Mutational analysis of a minibinder against a Streptomyces ester cyclase

Target, Streptomyces ester cyclase: MRDSRQRNDSDLRKHREELVLRHTAAVMSSAGRGPGGVCRVVPFDEQPLVGDDAVRRHFEAMLAAFPDLEHEVLAIHHTADVVILESRINGTQAADWQDIPNRGKRMELPVAVLSQFDGEFLVDGTLYYDRVVAARQLV

Starting minibinder: PTYREQGRAIFEALPPDEVRRLLRENDGVLVMLVDVAPDPESDDPDFDTYVYVVIQRDPDDPGGGYIIVVIRIKYRKR

Folding the sequences together gives this model.
Amino acid sequence: MRDSRQRNDSDLRKHREELVLRHTAAVMSSAGRGPGGVCRVVPFDEQPLVGDDAVRRHFEAMLAAFPDLEHEVLAIHHTADVVILESRINGTQAADWQDIPNRGKRMELPVAVLSQFDGEFLVDGTLYYDRVVAARQLV
Amino acid sequence: PTYREQGRAIFEALPPDEVRRLLRENDGVLVMLVDVAPDPESDDPDFDTYVYVVIQRDPDDPGGGYIIVVIRIKYRKR
């Protein structure tokens, strides 16, 4: 009984991790997300970007400015229903971005991604980062 | 072939009805994990690079074309 429950919890965590990685790839490619997949981007000291269209445009601009954009997962943490990525979003600037002139600099931006689950289903996601950190790296 | 070409070939081999079904079932976006390999730029053996090919309809293409993007995610092995 106890072993079956522990095994089921481990299987759920593995499933959630795989889904979070696939969702991250979709979001970073500026692709659409489902109706239940609400995304927010919360740059520190800026208004949050809320909703699929705003988040899509955000990553569309980021991918255009950093064509080699990648996501580096440093750690994954599990709570009962939230999966947390400690990550860096990395890339080399190739076009102006967020009113920052293109100086060809490398960005390695610390981010946190909080993904809310209902059982197996991803129902919400939020990306946090400090925009001042990004701006300072690109000067 | 490039990862973009590999993803396109897999996608184009599907019947049009299956493409519509897969996109519908995946909220308009098809995400394919096409490779997992050691990170060639890292000396840390604990990290792999996951290569995803992401395909969606191009909403701005009147001919019904697709956008194909390659996304790399580095992640620690378990």

All structures and changes in binding were computed predictions, and none was measured in the laboratory.

1. Tyr52→Phe/Lys74→Tyr caused a large predicted loss relative to the starting design, the first baseline. Binder Tyr52 had packed against target Leu21, Arg22 and Ala25, while Lys74 had formed a salt bridge with target Glu70. The variant could not be placed reliably. Losing either the hydroxyl or the charge may have mattered.

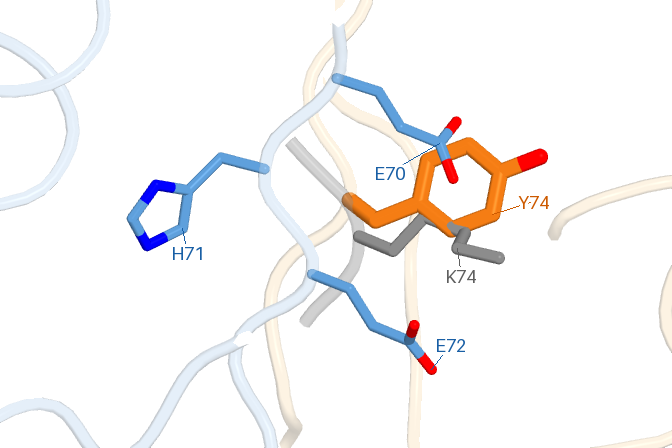
Lys74→Tyr overlaid on the earlier pose, with the old side chain gray, the new one orange and target Glu70, His71 and Glu72 blue. Here and below, any dashes link polar atoms that lie close in one sampled model; the text goes by what most predictions agree on, which may be fewer bonds.

2. Asp27→Ile/Arg78→Asn made the modelled interaction much weaker. Both binder residues lay in loops, Asp27 against target Gly34 and Arg78 just grazing target Glu17 and Ile76. No dependable binding mode remained, which these sparse contacts did not readily explain.

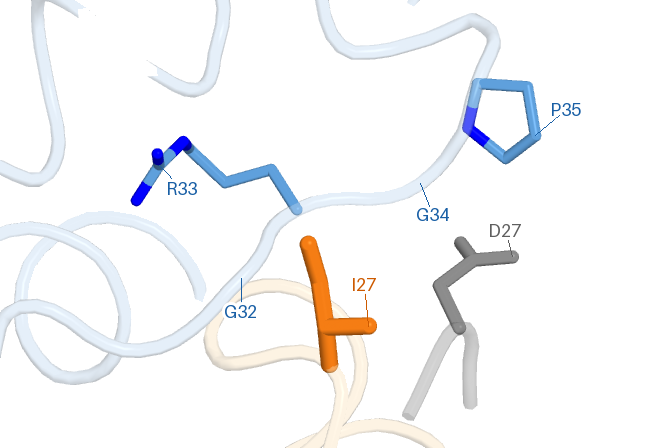
Asp27→Ile overlaid on the earlier pose, with target Arg33, Gly34 and Pro35.

3. Arg72→Lys/Ile73→Ala was predicted to bind far more weakly. In binder strand 3, Arg72 had paired through its backbone with target His71, and Ile73 had rested on Leu21, Thr24 and Ala25 of a target helix. The complex became uncertain. Alanine plausibly left a hydrophobic cavity, although neither mutation was tested alone.

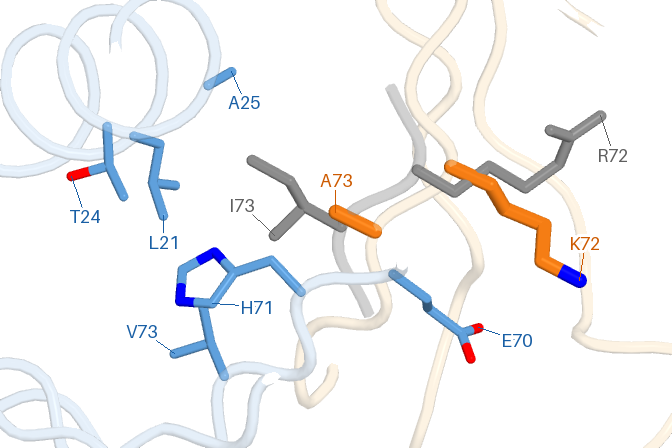
Arg72→Lys/Ile73→Ala with target Leu21, Thr24, Ala25 and His71.

4. Val31→Leu produced a large predicted loss. Val31, in binder strand 1, had fitted against target Arg22 and Ala26, and the variant had no well-defined placement. Leucine is also hydrophobic, so its greater length or lack of strand-favoring β-branching was the likelier problem.

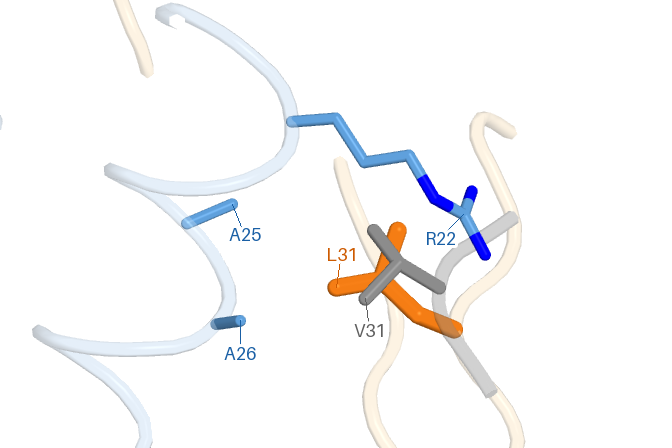
Val31→Leu with target Arg22, Ala25 and Ala26.

5. With Val54→Phe/Gln56→Tyr, the modelled interaction weakened sharply. In binder strand 2, Val54 had covered target Ala25, Ala26 and Ser29, and Gln56 had touched target Ala31. No reliable complex emerged. Such small target residues allow a close approach, which either aromatic ring could have obstructed.

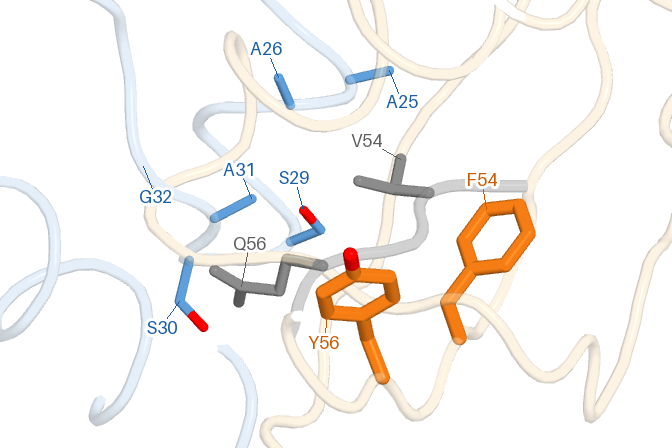
Val54→Phe/Gln56→Tyr overlaid on the earlier pose, with target Ala25, Ala26, Ser29 and Ala31.

6. Tyr75→Leu gave a predicted gain and became the baseline. Tyr75, in binder strand 3, had hydrogen-bonded to target Glu17 and contacted Leu21, Val73 and Ile76, whereas leucine packed against target Val73. The reduced contacts did not explain the gain, though a smaller aliphatic side chain may have fitted this hydrophobic patch more easily.

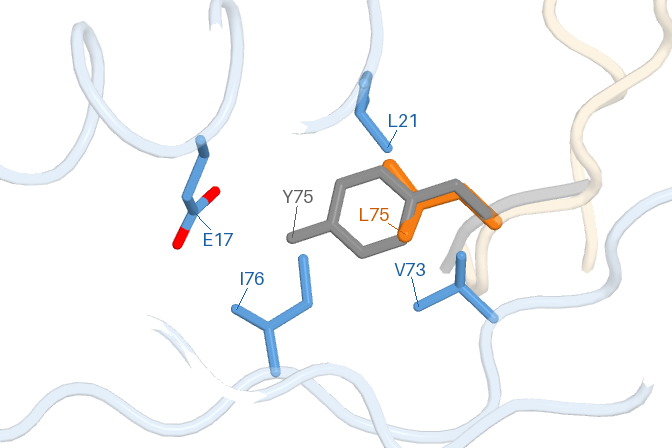
Tyr75→Leu with target Glu17, Leu21, Val73 and Ile76.

7. Ile73→Arg was predicted to bind much more weakly than the new baseline. Binder Ile73 had nestled among target Leu21, Thr24, Ala25 and His71. With arginine the binder had no convincing placement, probably because a long, charged side chain suited this largely nonpolar site poorly.

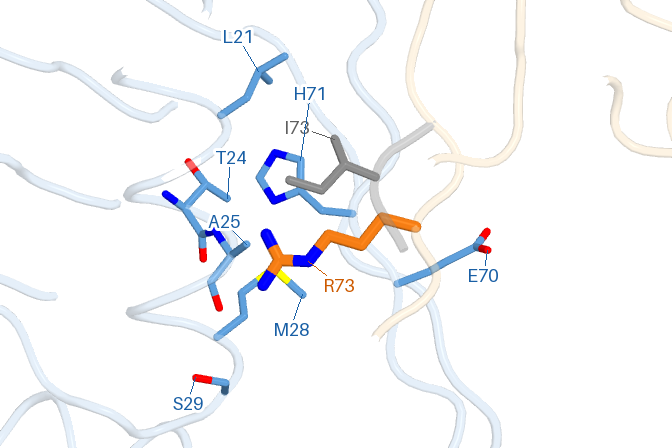
Ile73→Arg overlaid on the earlier pose, with target Leu21, Thr24, Ala25 and His71.

8. Phe11→Ala/Lys74→His made the modelled interaction much stronger, and both mutations joined the baseline. Binder His74 replaced the salt bridge to target Glu70 with a hydrogen bond, while still packing against target Glu72 and pairing with the backbone of His71 and Val73. Position 11, in binder helix 1, had no persistent target contact before or after. Arg4 of that helix gained hydrogen bonds to the backbone of target Pro67 and Asp68 and packed against the latter. This variant alone could not apportion the gain.

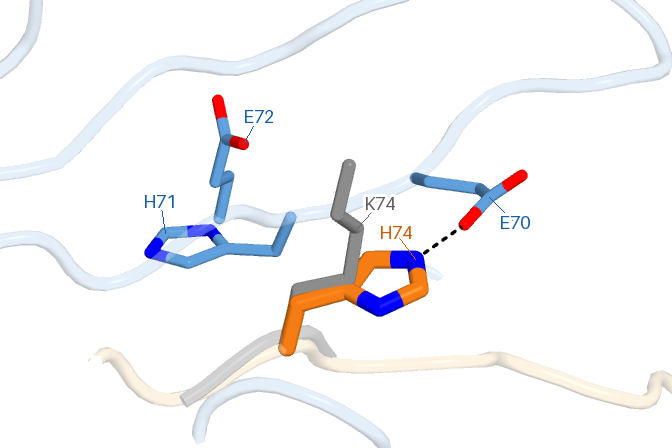
Lys74→His with target Glu70, His71 and Glu72.

9. Arg78→His led to a large predicted loss. In this baseline, the binder's terminal arginine formed a salt bridge with target Glu17, but histidine made no lasting contact. Being shorter and mostly neutral, it presumably could not maintain the ion pair.

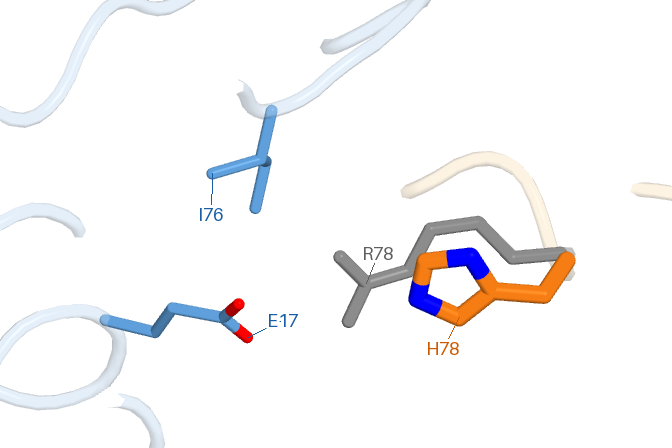
Arg78→His with target Glu17 and Ile76.

10. Tyr3→Arg greatly weakened the modelled interaction. Tyr3, in binder helix 1, had only brushed target Glu70, yet the variant could not be positioned with confidence. The contacts offered no explanation.

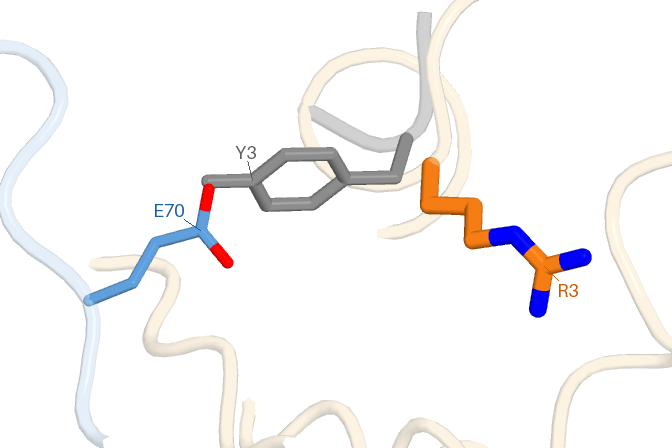
Tyr3→Arg overlaid on the earlier pose, with target Glu70.

11. His74→Lys left predicted binding about unchanged, and the baseline kept histidine. The restored lysine formed salt bridges with target Glu70 and Glu72 and preserved the backbone pairing, while binder Arg4 lost its hydrogen bonds to target Pro67 and Asp68. Since this sequence differed from variant 6 only by Phe11→Ala, that mutation appeared to account for most of the gain in variant 8, perhaps by altering how the binder's helix packed.

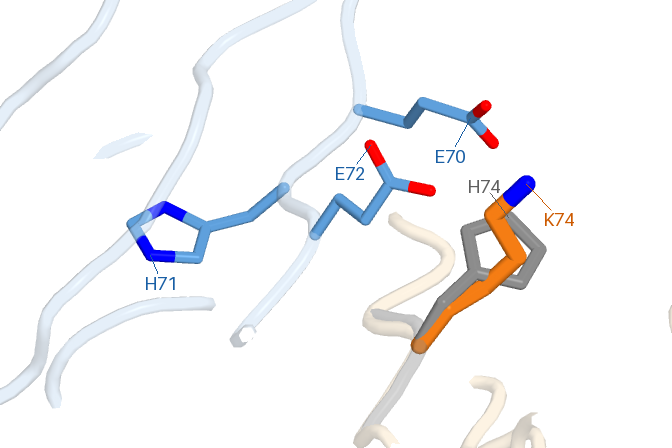
His74→Lys with target Glu70, His71 and Glu72.

12. His74→Arg brought no appreciable predicted change and was not retained. Arginine kept the backbone pairing and formed salt bridges with target Glu70 and Glu72. Binder Arg4 again lost its hydrogen bonds, suggesting that they were dispensable or that the salt bridges compensated.

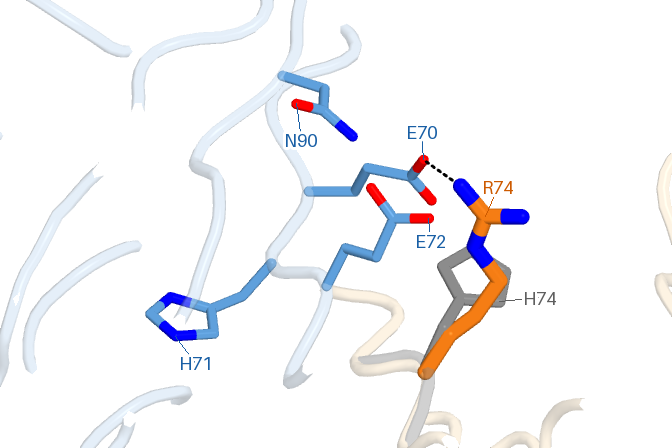
His74→Arg with target Glu70, His71, Glu72 and Asn90.

13. Val54→His/Arg72→Tyr was predicted to bind far more weakly. The binder adopted a different pose, in which position 54 met target Pro35 instead of Ala25, Ala26 and Ser29. Binder position 72 lost both its salt bridge to target Glu70 and its backbone bond to His71. Crowding at 54, loss of charge at 72, or both could have been responsible.

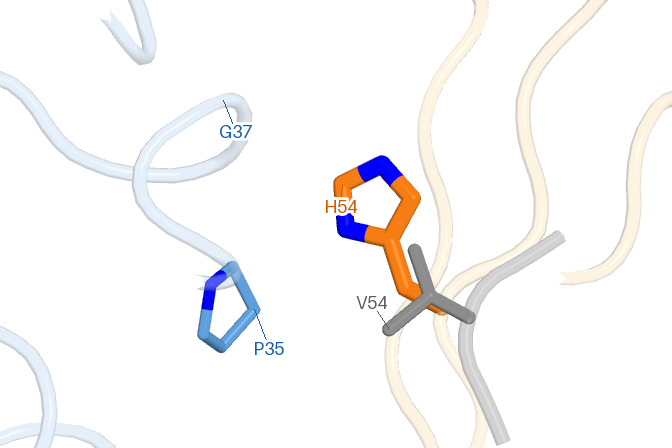
Val54→His with target Pro35 and Gly37, the earlier binder overlaid on the variant's pose.

14. His74→Asp resulted in a large predicted loss. Binder His74 had engaged target Glu70 and Glu72, and aspartate left no credible binding mode. Repulsion by these glutamates was a likely cause, consistent with the tolerance of lysine and arginine here.

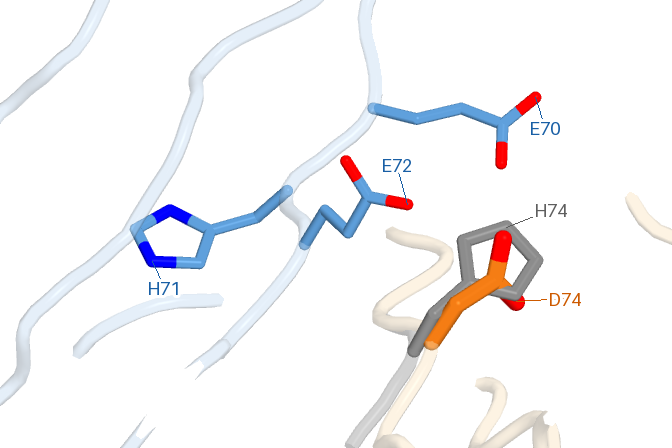
His74→Asp overlaid on the earlier pose, with target Glu70, His71 and Glu72.

15. With Val31→Glu/Arg72→Glu, the modelled interaction became weaker. Binder Glu31 packed against target Arg22 and Ala26 but lacked valine's backbone hydrogen bond to Arg22. Binder Glu72 stayed paired with target His71, but put a negative charge beside target Glu70, formerly a salt-bridge partner. That repulsion probably contributed, although it was not isolated.

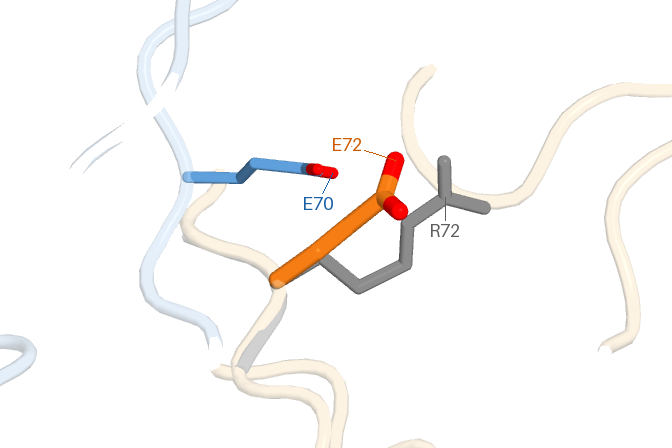
Arg72→Glu with target Glu70.

16. Arg4→Pro/Ile71→Leu incurred a large predicted loss. Binder position 4 no longer reached target Pro67 and Asp68, and position 71, in strand 3, kept target Ala25 and Met28 but lost Ser29. Variants 11 and 12 had tolerated losing the Arg4 hydrogen bonds, so helix distortion by proline or a poorer leucine fit may have mattered more.

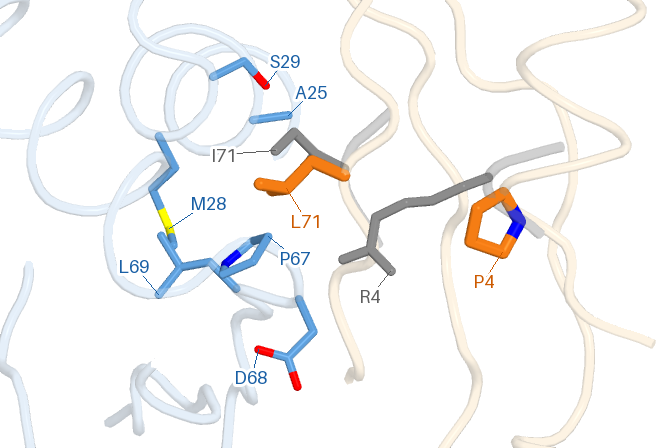
Arg4→Pro/Ile71→Leu with target Ala25, Met28, Ser29, Pro67 and Asp68.

17. Gln56→Phe/Ile71→Met left the modelled interaction much weaker. Binder Gln56 had hydrogen-bonded to the backbone of target Ser29, and Ile71 had lain against target Ala25, Met28 and Ser29. The pose shifted, bringing Phe56 to target Ile84 and Met71 to target Tyr128, and binder Arg78 lost its salt bridge. Either the missing amide or the more flexible methionine could have loosened the hold on the target helix.

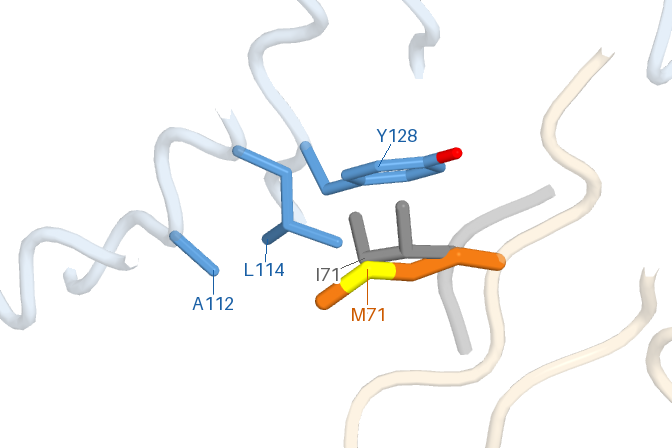
Ile71→Met with target Ala112, Leu114 and Tyr128, the earlier binder overlaid on the variant's pose.

18. Val54→Ala/Leu75→Ser was expected to bind far more weakly. Binder Val54 had contacted target Ala25, Ala26 and Ser29, and in this baseline Leu75 reached both target Val73 and Ile76. The variant's placement was unresolved, plausibly because both mutations removed nonpolar surface.

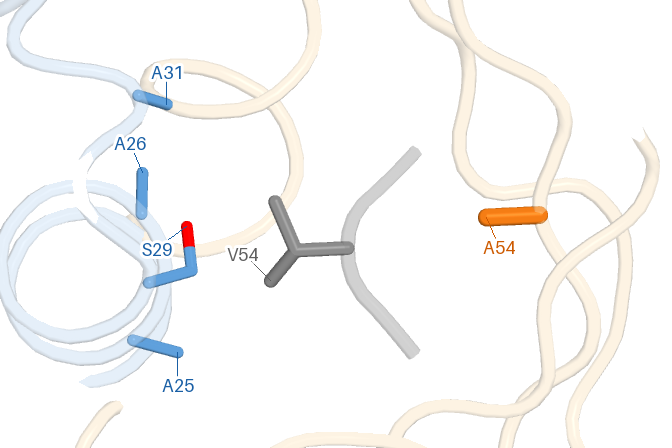
Val54→Ala overlaid on the earlier pose, with target Ala25, Ala26 and Ser29.

19. Phe47→Lys/Gln56→Asp gave a large predicted loss. In binder strand 2, Phe47 had leaned on target Glu72 and Leu74, and Gln56 had bonded to the backbone of target Ser29. No trustworthy complex was obtained. The missing aromatic ring or the shorter, charged aspartate could each have contributed.

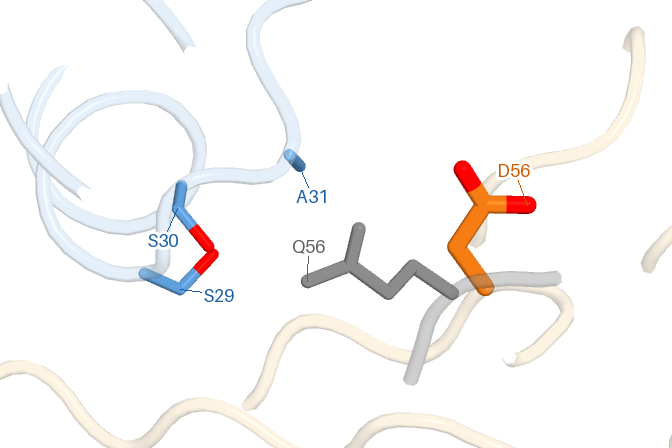
Gln56→Asp overlaid on the earlier pose, with target Ser29, Ser30 and Ala31.

The best design overall was variant 8, carrying Phe11→Ala/Lys74→His/Tyr75→Leu. It had a confidently modelled interface and was predicted to bind far more tightly than the starting design.

Final sequence: PTYREQGRAIAEALPPDEVRRLLRENDGVLVMLVDVAPDPESDDPDFDTYVYVVIQRDPDDPGGGYIIVVIRIHLRKR

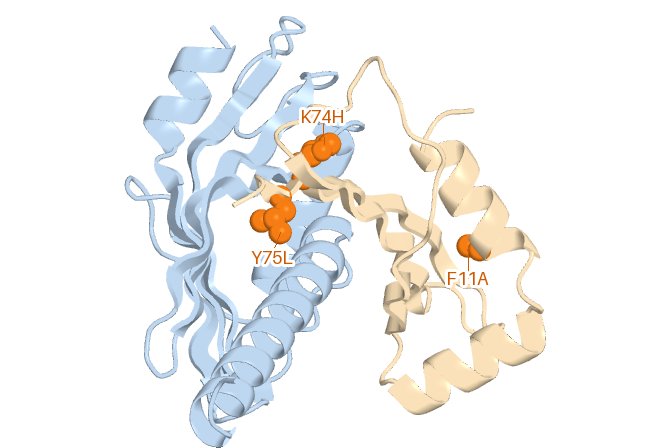
The final complex, with the target pale blue, the binder pale orange and the side chains changed by Phe11→Ala/Lys74→His/Tyr75→Leu as orange spheres.

Overall, the predictions favored a binder sheet fitted closely against the target helix from Leu21 to Ser29. This face used β-branched hydrophobic residues at binder Val31, Val54, Ile71 and Ile73, flanked by Tyr50, Tyr52 and a hydrogen-bonding Gln56. Binder positions 72, 74 and 76 paired through their backbones with target His71 and Val73, and leucine was preferred to tyrosine at binder position 75. Target Glu17, Glu70 and Glu72 were best matched by arginine at binder positions 72 and 78 and by histidine, lysine or arginine at 74. Away from the interface, alanine appeared preferable to phenylalanine at binder position 11.

Single mutations argued against leucine at binder position 31, aspartate at 74, histidine at 78 and arginine at 3 or 73. Less decisively, since the mutations came in pairs, the predictions disfavored resizing binder Val54, shrinking Ile73, replacing Gln56 or Ile71, and placing an acidic residue at 72 beside target Glu70.